The site on this YciI family protein from Steroidobacter poses a mixed chemical problem. Its loops present prolines and aliphatic side chains, which offer a partner nonpolar surface, while the neighbouring helices carry arginines and a glutamate close together. An antibody Fv must cover the first kind of surface while accommodating the charges of the second. The structures here are predicted, and every statement about binding rests on a computed assessment of their interfaces, with nothing measured.

Target sequence: MHMHKIGRRVLFRLSFAGAAAFLMRPFAAHSAEQAPPKASLYLAMYRPGPAWIEGQPTASQPLREHGRYILQLHLQGKLRLAGGFPEDGGAAVFEAESDAIAQSIIAADPAVTTGLMECTLRRWNVQDWDAIARRVK

Starting Fv: VH: QVQLVQSGAEVKKPGASVKVSCKASGYTFTKHLMHWVRQAPGQGLEWMGYIYPKVGITEYNQKFKDRVTMTRDTSTSTVYMELSSLRSEDTAVYYCARLPDLEEGFDYWGQGTLVTVSS VL: DVVMTQSPLSLPVTLGQPASISCRSSQSLENDDGDAYLHWFQQRPGQSPRRLIYKVSKRASGVPDRFSGSGSGTDFTLKISRVEAEDVGVYYCSQLTQEPYTFGGGTKVEIK

The predicted pose of the binder on its target:
């Protein structure tokens, strides 16, 4: 399954911002309890695992359940982007509320549970470069 | 030399099940997908699904999803296809076929197994 | 589902003459990289299918050079430059670009 066909739709969902409620002016009534828990971004790096079919590209691997799993993350609003590398492997960027939750998401991925792929997971502090650019004028 | 040797012809009544075997030799059984394709008499070819023998992952054509089960035995290098709730329309020759890569297509085929479903 | 349409259904040919078989798909078979997973199989009478041409134009091992494939997008052609008696059989195209994988209805080549 070729994951980057879905990645364009995931990028449009990145515009979701629950934080809009926090931008209220000083005289606004404060309902701080309504703010969602902040999520962190995680970079998942996938590579061929022990069950990978040697000598075949990602498109030929039996990764349909993995593809459905990544699609589920997208439909839940958690996936920022994902795609395959030209030779093998791929990456996904997704939101999770903690390191433990992010690790559980990867551990349940069919690519990982079947051994088709192995995944390393890193928390990622993404900067808002548009905001930075505006400050430096 | 790659060989795919299938079990013998079967005659079944409507509503029964059939289980066809495909024994592979001449290559590393667990490193290639095995597909099943059928051919009704005088008709074209129809893809049924595949199994990845190393871990048992399957993917089925939606047409057969509720009636087909594919399994394997890595100790005998054999895949199995079971089709349940048989109808006369399921009368066909059933082939196993190896798929090394999507861009290379099915490179080796079994000899076929005729399954006849009749009252 | 991608529908594969072959023509003609029956193709009687005089020995030594060319044969041409058309395969059309209901949608483009090219993936994002521009590759089409369009394959051709030969089924001689009483035999299993045999891979003939893969990825549009590449001959499988052991296939004579009188067989060639061409095409792109939704239109593909298999040609036999000079038909021999051993070429009698049914020829199928298939696509593996999108599941479910599908086959053309077949073209029966006969010697007249």
């Amino acid at each position: 399954m070729h994951m980057h066909k879905i990645g364009r739709r995931v990028l449009f969902r990145l515009s979701f911002a629950g934080a809009a409620a926090f931008l209220m002016r000083p005289f606004a009534a404060h309902s701080a309890e309504q703010a969602p828990p902040k999520a962190s971004l995680y970079l998942a790096m996938y590579r061929p695992g022990p069950a990978w079919i040697e000598g075949q590209p990602t498109a030929s691997q039996p990764l349909r359940e993995h593809g459905r799993y990544i699609l589920q993350l997208h439909l839940q609003g958690k996936l920022r982007l994902a795609g395959g590398f030209p030779e093998d492997g791929g990456a996904a960027v997704f939101e999770a509320e903690s390191d433990a939750i992010a690790q559980s998401i990867i551990a349940a991925d069919p690519a990982v549970t079947t051994g088709l792929m192995e995944c390393t997971l890193r928390r990622w502090n993404v900067q808002d470069w548009d905001a930075i650019a505006r400050r430096v004028k | 030399q790659v060989q795919l040797v299938q079990s013998g012809a079967e005659v079944k009544k409507p509503g029964a099940s059939v289980k066809v075997s495909c024994k592979a030799s001449g290559y590393t059984f667990t490193k290639h997908l095995m597909h099943w394709v059928r051919q009704a008499p005088g008709q074209g070819l129809e893809w049924m699904g595949y199994i990845y023998p190393k871990v048992g992952i399957t993917e089925y054509n939606q047409k057969f999803k509720d009636r087909v089960t594919m399994t394997r035995d890595t100790s005998t290098s054999t895949v199995y296809m079971e089709l349940s709730s048989l109808r006369s329309e399921d009368t066909a020759v059933y082939y196993c076929a190896r798929l090394p890569d999507l861009e290379e297509g099915f490179d080796y085929w079994g000899q076929g197994t005729l399954v006849t479903v009749s009252s | 589902d991608v529908v594969m349409t072959q023509s003609p259904l029956s193709l009687p040919v005089t020995l030594g003459q060319p044969a041409s078989i058309s395969c059309r798909s209901s949608q483009s078979l090219e993936n994002d990289d521009g590759d089409a997973y369009l394959h051709w199989f030969q089924q001689r009478p009483g035999q299993s299918p045999r891979r003939l041409i893969y990825k549009v134009s590449k001959r499988a091992s052991g296939v004579p050079d009188r067989f060639s494939g061409s095409g792109s997008g939704t239109d593909f052609t298999l040609k036999i430059s000079r038909v021999e008696a051993e070429d009698v059989g049914v020829y199928y195209c298939s696509q593996l670009t999108q599941e479910p994988y599908t086959f053309g209805g077949g073209t029966k080549v006969e010697i007249k």

Heavy-chain residues carry the prefix H:, light-chain residues L:, and target residues none. Numbering runs sequentially along each chain and follows no antibody scheme. Each trial is compared with the baseline, the best design up to that point.

## Trial 1: H:Leu33

The mutation H:Leu33→Asn is predicted to be very harmful. In the baseline this CDR-H1 leucine rests against Ile53 and Pro62, and with asparagine the model finds no reliable placement for the Fv. The two side chains are similar in size, so polarity is the likely cause: an amide gives up hydrogen bonds to water on burial, and these hydrocarbon side chains cannot replace them.

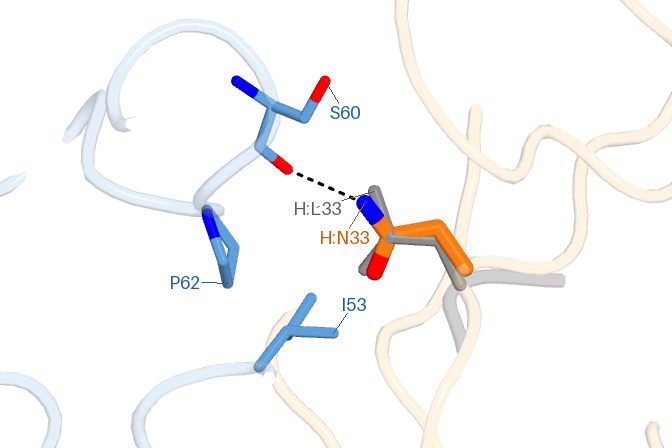
H:Leu33→Asn beside Ile53, Ser60 and Pro62, with the old side chain in gray, the new one in orange and target residues in blue. Each close-up shows one of several predicted models, with close polar atoms joined by dashes; only those that persist from model to model count as bonds in the text.

## Trial 2: L:Asp32

With L:Asp32→Phe, the Fv is far less likely to bind, by the model. This CDR-L1 aspartate has no consistent partner on the target, yet the variant cannot be docked with confidence. The contacts do not explain the loss, though a large nonpolar ring might disturb the loop.

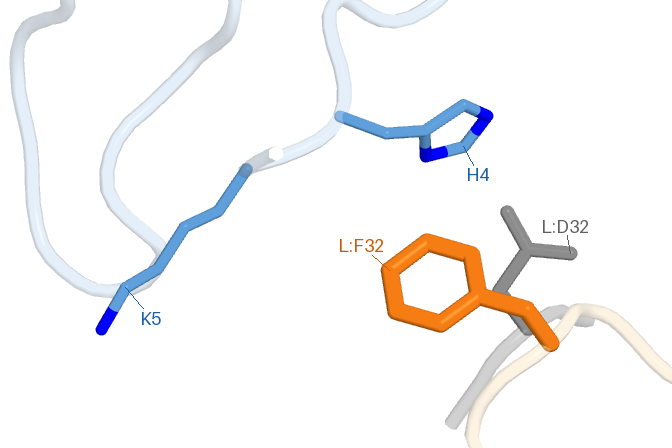
L:Asp32→Phe, shown with target residues His4 and Lys5.

## Trial 3: H:Tyr52 and H:Ile57

Together, H:Tyr52→Trp and H:Ile57→Leu are predicted to do severe harm. Both lie in CDR-H2. The tyrosine donates or accepts a hydrogen bond at the backbone of Ala51 and lies against Ala51, Ile53, Pro62 and Leu116, while the isoleucine meets Pro62, Thr114 and Leu116. The variant has no dependable binding geometry. A larger ring and a shifted branch point preserve nonpolar character but change shape, which suggests a close fit here, although neither mutation can be blamed individually.

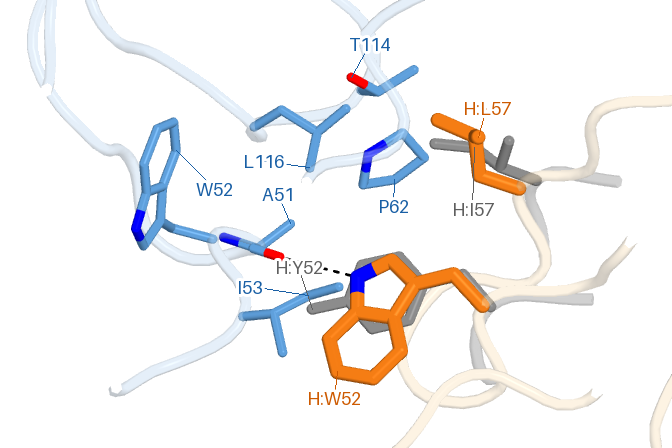
H:Tyr52→Trp and H:Ile57→Leu among Ala51, Trp52, Ile53, Pro62, Thr114 and Leu116.

## Trial 4: H:Ile57 and H:Asp101

Combining H:Ile57→Arg with H:Asp101→Glu makes binding much less likely, by the model. Arginine puts a long, charged side chain where isoleucine covers Pro62, Thr114 and Leu116. Glutamate lengthens a CDR-H3 residue that only grazes Gln56, Pro57 and Ser60. No trustworthy complex emerges. Charge on a largely nonpolar patch is a plausible cause, but the added length of the glutamate could also contribute.

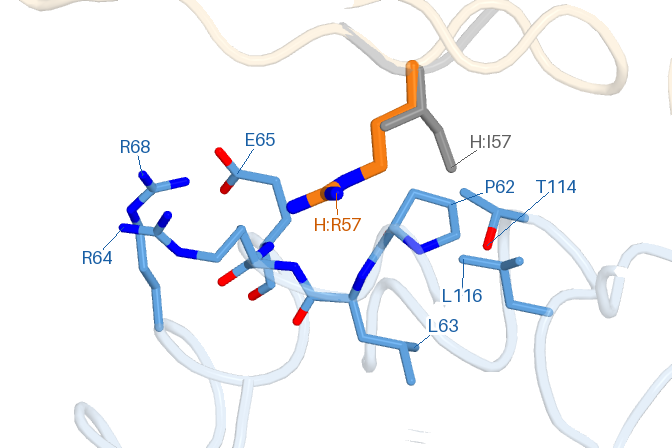
H:Ile57→Arg, with the variant laid onto the earlier design's pose, near Pro62, Arg64, Arg68, Thr114 and Leu116.

## Trial 5: H:Lys31

H:Lys31→Asn is predicted to be helpful, and the variant becomes the baseline. The CDR-H1 lysine forms a salt bridge with Glu54, whereas asparagine merely brushes Ile53. The hydrogen bond from H:Lys54 to the backbone of Pro50 also disappears. A gain accompanied by these losses is not explained by the contacts. One possibility is that the salt bridge barely repays the cost of desolvating and ordering a flexible lysine.

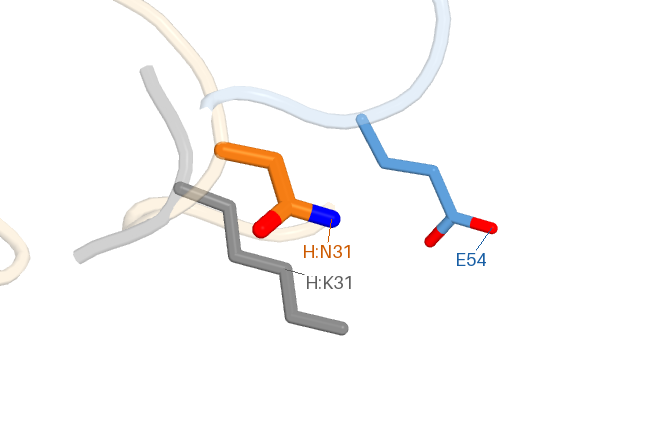
H:Lys31→Asn beside target residue Glu54.

## Trial 6: L:Asp33

The model finds L:Asp33→Glu harmless, leaving the likelihood of binding about the same. Neither acid holds a lasting contact with the target from this CDR-L1 position. The charge is retained, and the extra methylene apparently reaches nothing useful in this design. The mutation is not kept.

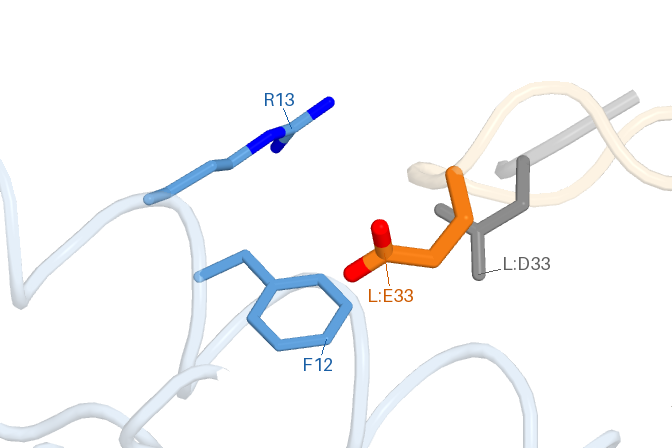
L:Asp33→Glu, shown with target residues Phe12 and Arg13.

## Trial 7: H:Tyr52

After H:Tyr52→Gly, the Fv is much less likely to bind, by the model. Glycine removes both the ring that covers the nonpolar patch around Ile53, Pro62 and Leu116 and the hydroxyl available to the Ala51 backbone. The position of the Fv becomes uncertain. Because this mutation is made alone, it supports an anchoring role for the tyrosine, although added flexibility in CDR-H2 may be part of the damage.

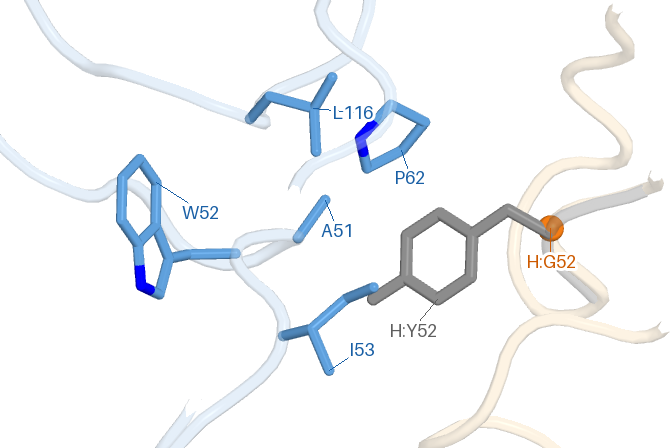
H:Tyr52→Gly, with the variant laid onto the earlier design's pose, facing Ala51, Trp52, Ile53, Pro62 and Leu116.

## Trial 8: H:Asp101

H:Asp101→Gly is predicted to be very helpful and is carried forward into a new baseline. In the preceding baseline the aspartate presses against Gln56 without forming a salt bridge, and glycine makes only slight contact with Gln56 and Ser60. The benefit may come from removing a carboxylate that is partly shielded from water with no countercharge. Glycine may also let CDR-H3 settle more easily against the target, where the flanking H:Pro100 and H:Leu102 make hydrogen bonds through their backbone.

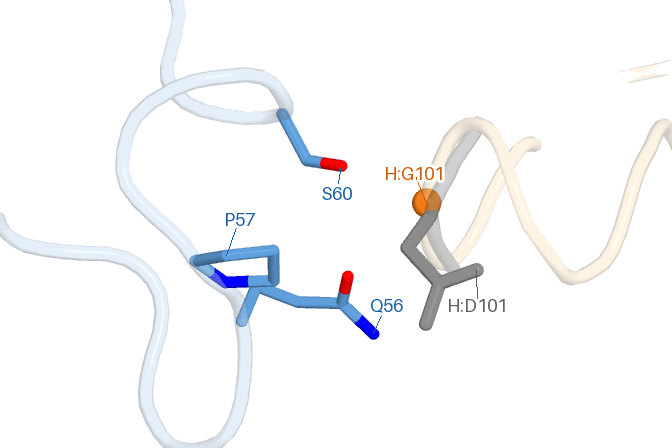
H:Asp101→Gly next to Gln56, Pro57 and Ser60.

## Trial 9: L:Glu30

For L:Glu30→Leu, the prediction is a harmless exchange with no clear gain. Neither side chain engages the target consistently, so even a switch from charged to nonpolar seems to matter little at this CDR-L1 position. The baseline keeps its glutamate.

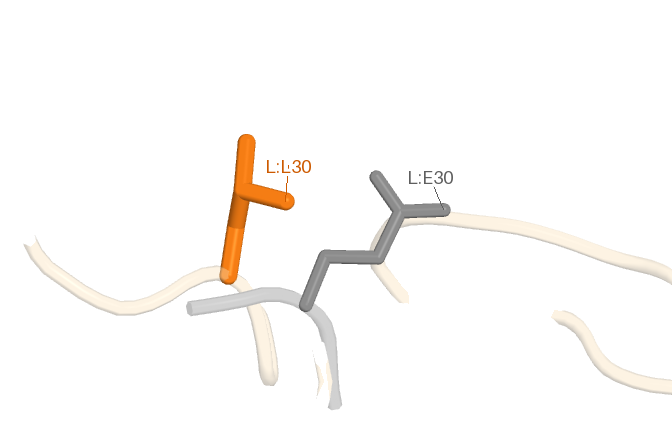
L:Glu30→Leu, with no target residue close enough to be drawn.

## Trial 10: H:Glu59 and L:Tyr101

A variant carrying H:Glu59→Asn and L:Tyr101→His is about as likely to bind as the baseline, by the model, and is not adopted. The CDR-H2 glutamate lies along Arg64 and forms a salt bridge with Arg68, but also sits near the like charge of Glu65. Asparagine gives up both the attraction and the repulsion, retaining a light touch on Arg64. In CDR-L3, histidine loses the tyrosine's hydrogen bond to Arg64. Relief of the repulsion may offset these losses, or these polar contacts may contribute little overall; the paired mutations cannot distinguish the two readings.

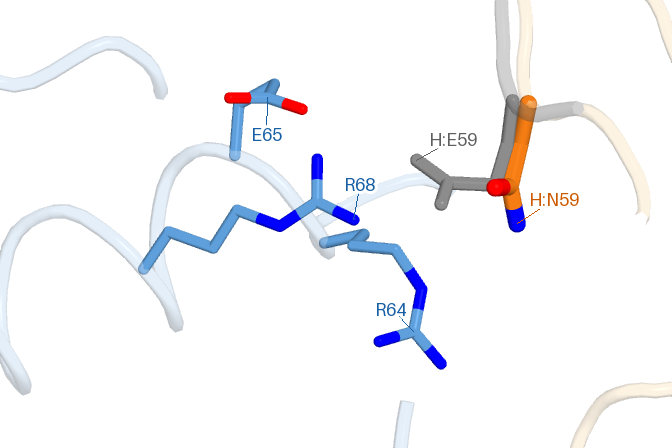
H:Glu59→Asn facing Arg64, Glu65 and Arg68.

## Trial 11: H:Lys54 and H:Pro100

Pairing H:Lys54→Tyr with H:Pro100→Gln is predicted to be highly harmful. In the baseline the CDR-H2 lysine leans on Ala51, and the backbone of the CDR-H3 proline accepts a hydrogen bond from Gln56. The model cannot settle on a complex for the variant. Glutamine has the same backbone carbonyl but lacks the ring that may hold it in position, and tyrosine may crowd the loop around Ala51. Either or both could be responsible.

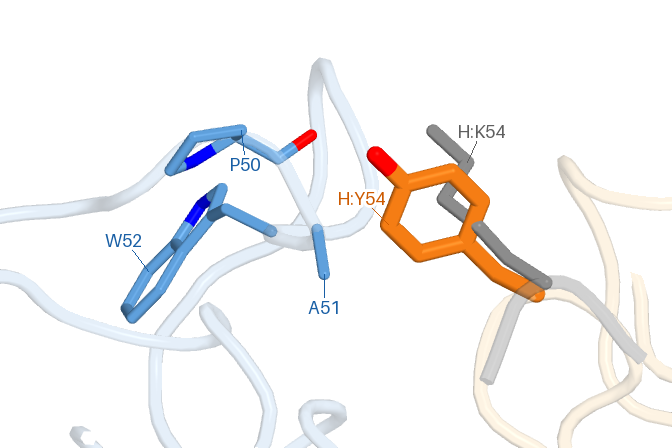
H:Lys54→Tyr, with the variant laid onto the earlier design's pose, beside Pro50, Ala51 and Trp52.

## Trial 12: H:Tyr52 and H:Leu102

H:Tyr52→Phe and H:Leu102→Asp leave the Fv far less likely to bind, by the model. The Fv shifts on the target. Phenylalanine still meets Ile53 and Pro62, but it lacks the hydroxyl, and both the hydrogen bond to Ala51 and the contact with Leu116 are gone. In CDR-H3, aspartate keeps the backbone hydrogen bond to Ser60 and gains a salt bridge with Arg9, while losing the leucine's close fit against Ala59 and Ser60. The new ion pair apparently cannot compensate, though the loss cannot be divided between the mutations.

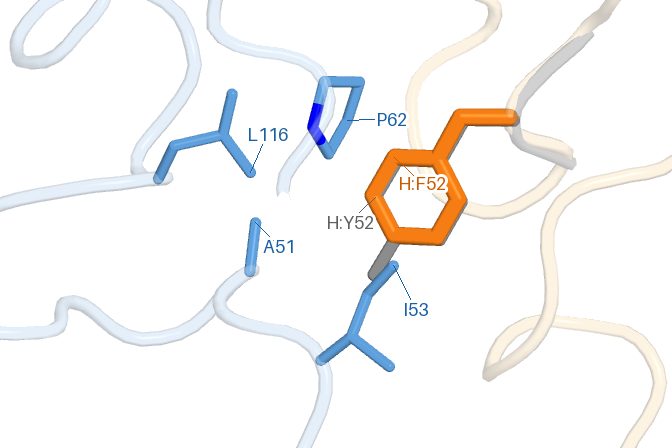
H:Tyr52→Phe, with the old binder laid onto the new pose, near Ala51, Ile53, Pro62 and Leu116.

## Trial 13: L:Asp32 and L:Asp33

With L:Asp32→Gln and L:Asp33→Glu, the Fv is more likely to bind, by the model, and both mutations enter the baseline. Glutamine, like the aspartate before it, has no stable target contact, but the glutamate now reaches Pro86. That contact may help, as may the reduced negative charge of CDR-L1. L:Asp33→Glu alone was neutral in trial 6, but that baseline still had H:Asp101, so neither mutation can take sole credit. The contrast with trial 2 suggests that position L:32 accepts a polar side chain more readily than an aromatic one.

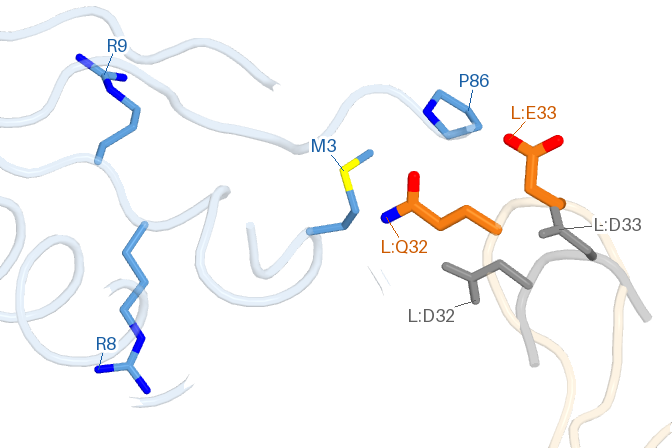
L:Asp32→Gln and L:Asp33→Glu, shown with Met3, Arg8, Arg9 and Pro86.

## Trial 14: H:Leu102 and L:Tyr37

The combination of H:Leu102→Tyr and L:Tyr37→Phe is predicted to be strongly harmful. The new tyrosine still lies against Ala59 and Ser60 and extends to Lys5, but the backbone hydrogen bond to Ser60 is lost. In CDR-L1, phenylalanine gives up a marginal contact with Ala59. The Fv also moves, and L:Glu33 leaves Pro86. A ring too bulky for the leucine's place could explain the displacement, although the missing light-chain hydroxyl may share the blame.

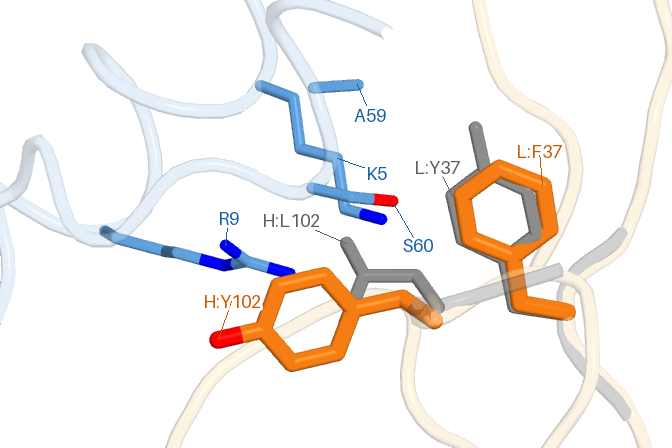
H:Leu102→Tyr and L:Tyr37→Phe, with the old binder laid onto the new pose, near Lys5, Arg9, Ala59 and Ser60.

## What the site asks of a binder

The best design is the baseline from trial 13, carrying H:Lys31→Asn, H:Asp101→Gly, L:Asp32→Gln and L:Asp33→Glu. The model places it on the target with confidence and finds it far more likely to bind than the starting Fv.

Final Fv: VH: QVQLVQSGAEVKKPGASVKVSCKASGYTFTNHLMHWVRQAPGQGLEWMGYIYPKVGITEYNQKFKDRVTMTRDTSTSTVYMELSSLRSEDTAVYYCARLPGLEEGFDYWGQGTLVTVSS VL: DVVMTQSPLSLPVTLGQPASISCRSSQSLENQEGDAYLHWFQQRPGQSPRRLIYKVSKRASGVPDRFSGSGSGTDFTLKISRVEAEDVGVYYCSQLTQEPYTFGGGTKVEIK

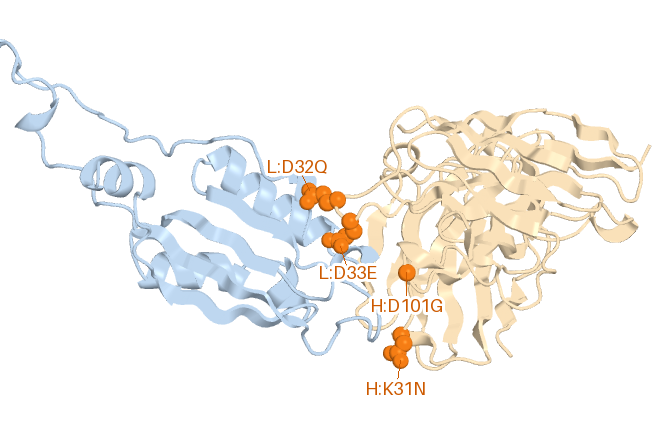
The whole final complex, with the target in pale blue, the binder in pale orange and the side chains that differ from the start as orange spheres.

The predictions favor a closely fitted, largely nonpolar cover over Ile53, Pro62 and Leu116, supplied by H:Leu33, H:Tyr50, H:Tyr52 and H:Ile57. The clearest evidence is for an aliphatic side chain at H:33 and for the tyrosine at H:52, which also hydrogen-bonds to the Ala51 backbone. Along Gln56, Ala59 and Ser60, they favor glycine at H:101, flanked by H:Pro100 and H:Leu102 with their backbone hydrogen bonds, though these neighbours were changed only in paired mutations. H:Glu104 adds a hydrogen bond to Gln56.

At the charged part of the site, L:Glu99 pairs with Arg64 and H:Glu59 with Arg68, but the latter can be replaced, together with L:Tyr101, at no clear predicted cost. Elsewhere the model prefers asparagine to lysine at H:31, and glutamine at L:32 together with a glutamate at L:33 that reaches Pro86.

The predictions argue against polar or reshaped side chains on the nonpolar patch, an acid at H:101 and phenylalanine at L:32. They also caution against valuing a salt bridge for its own sake, since here fit and low-cost burial appear to count for more.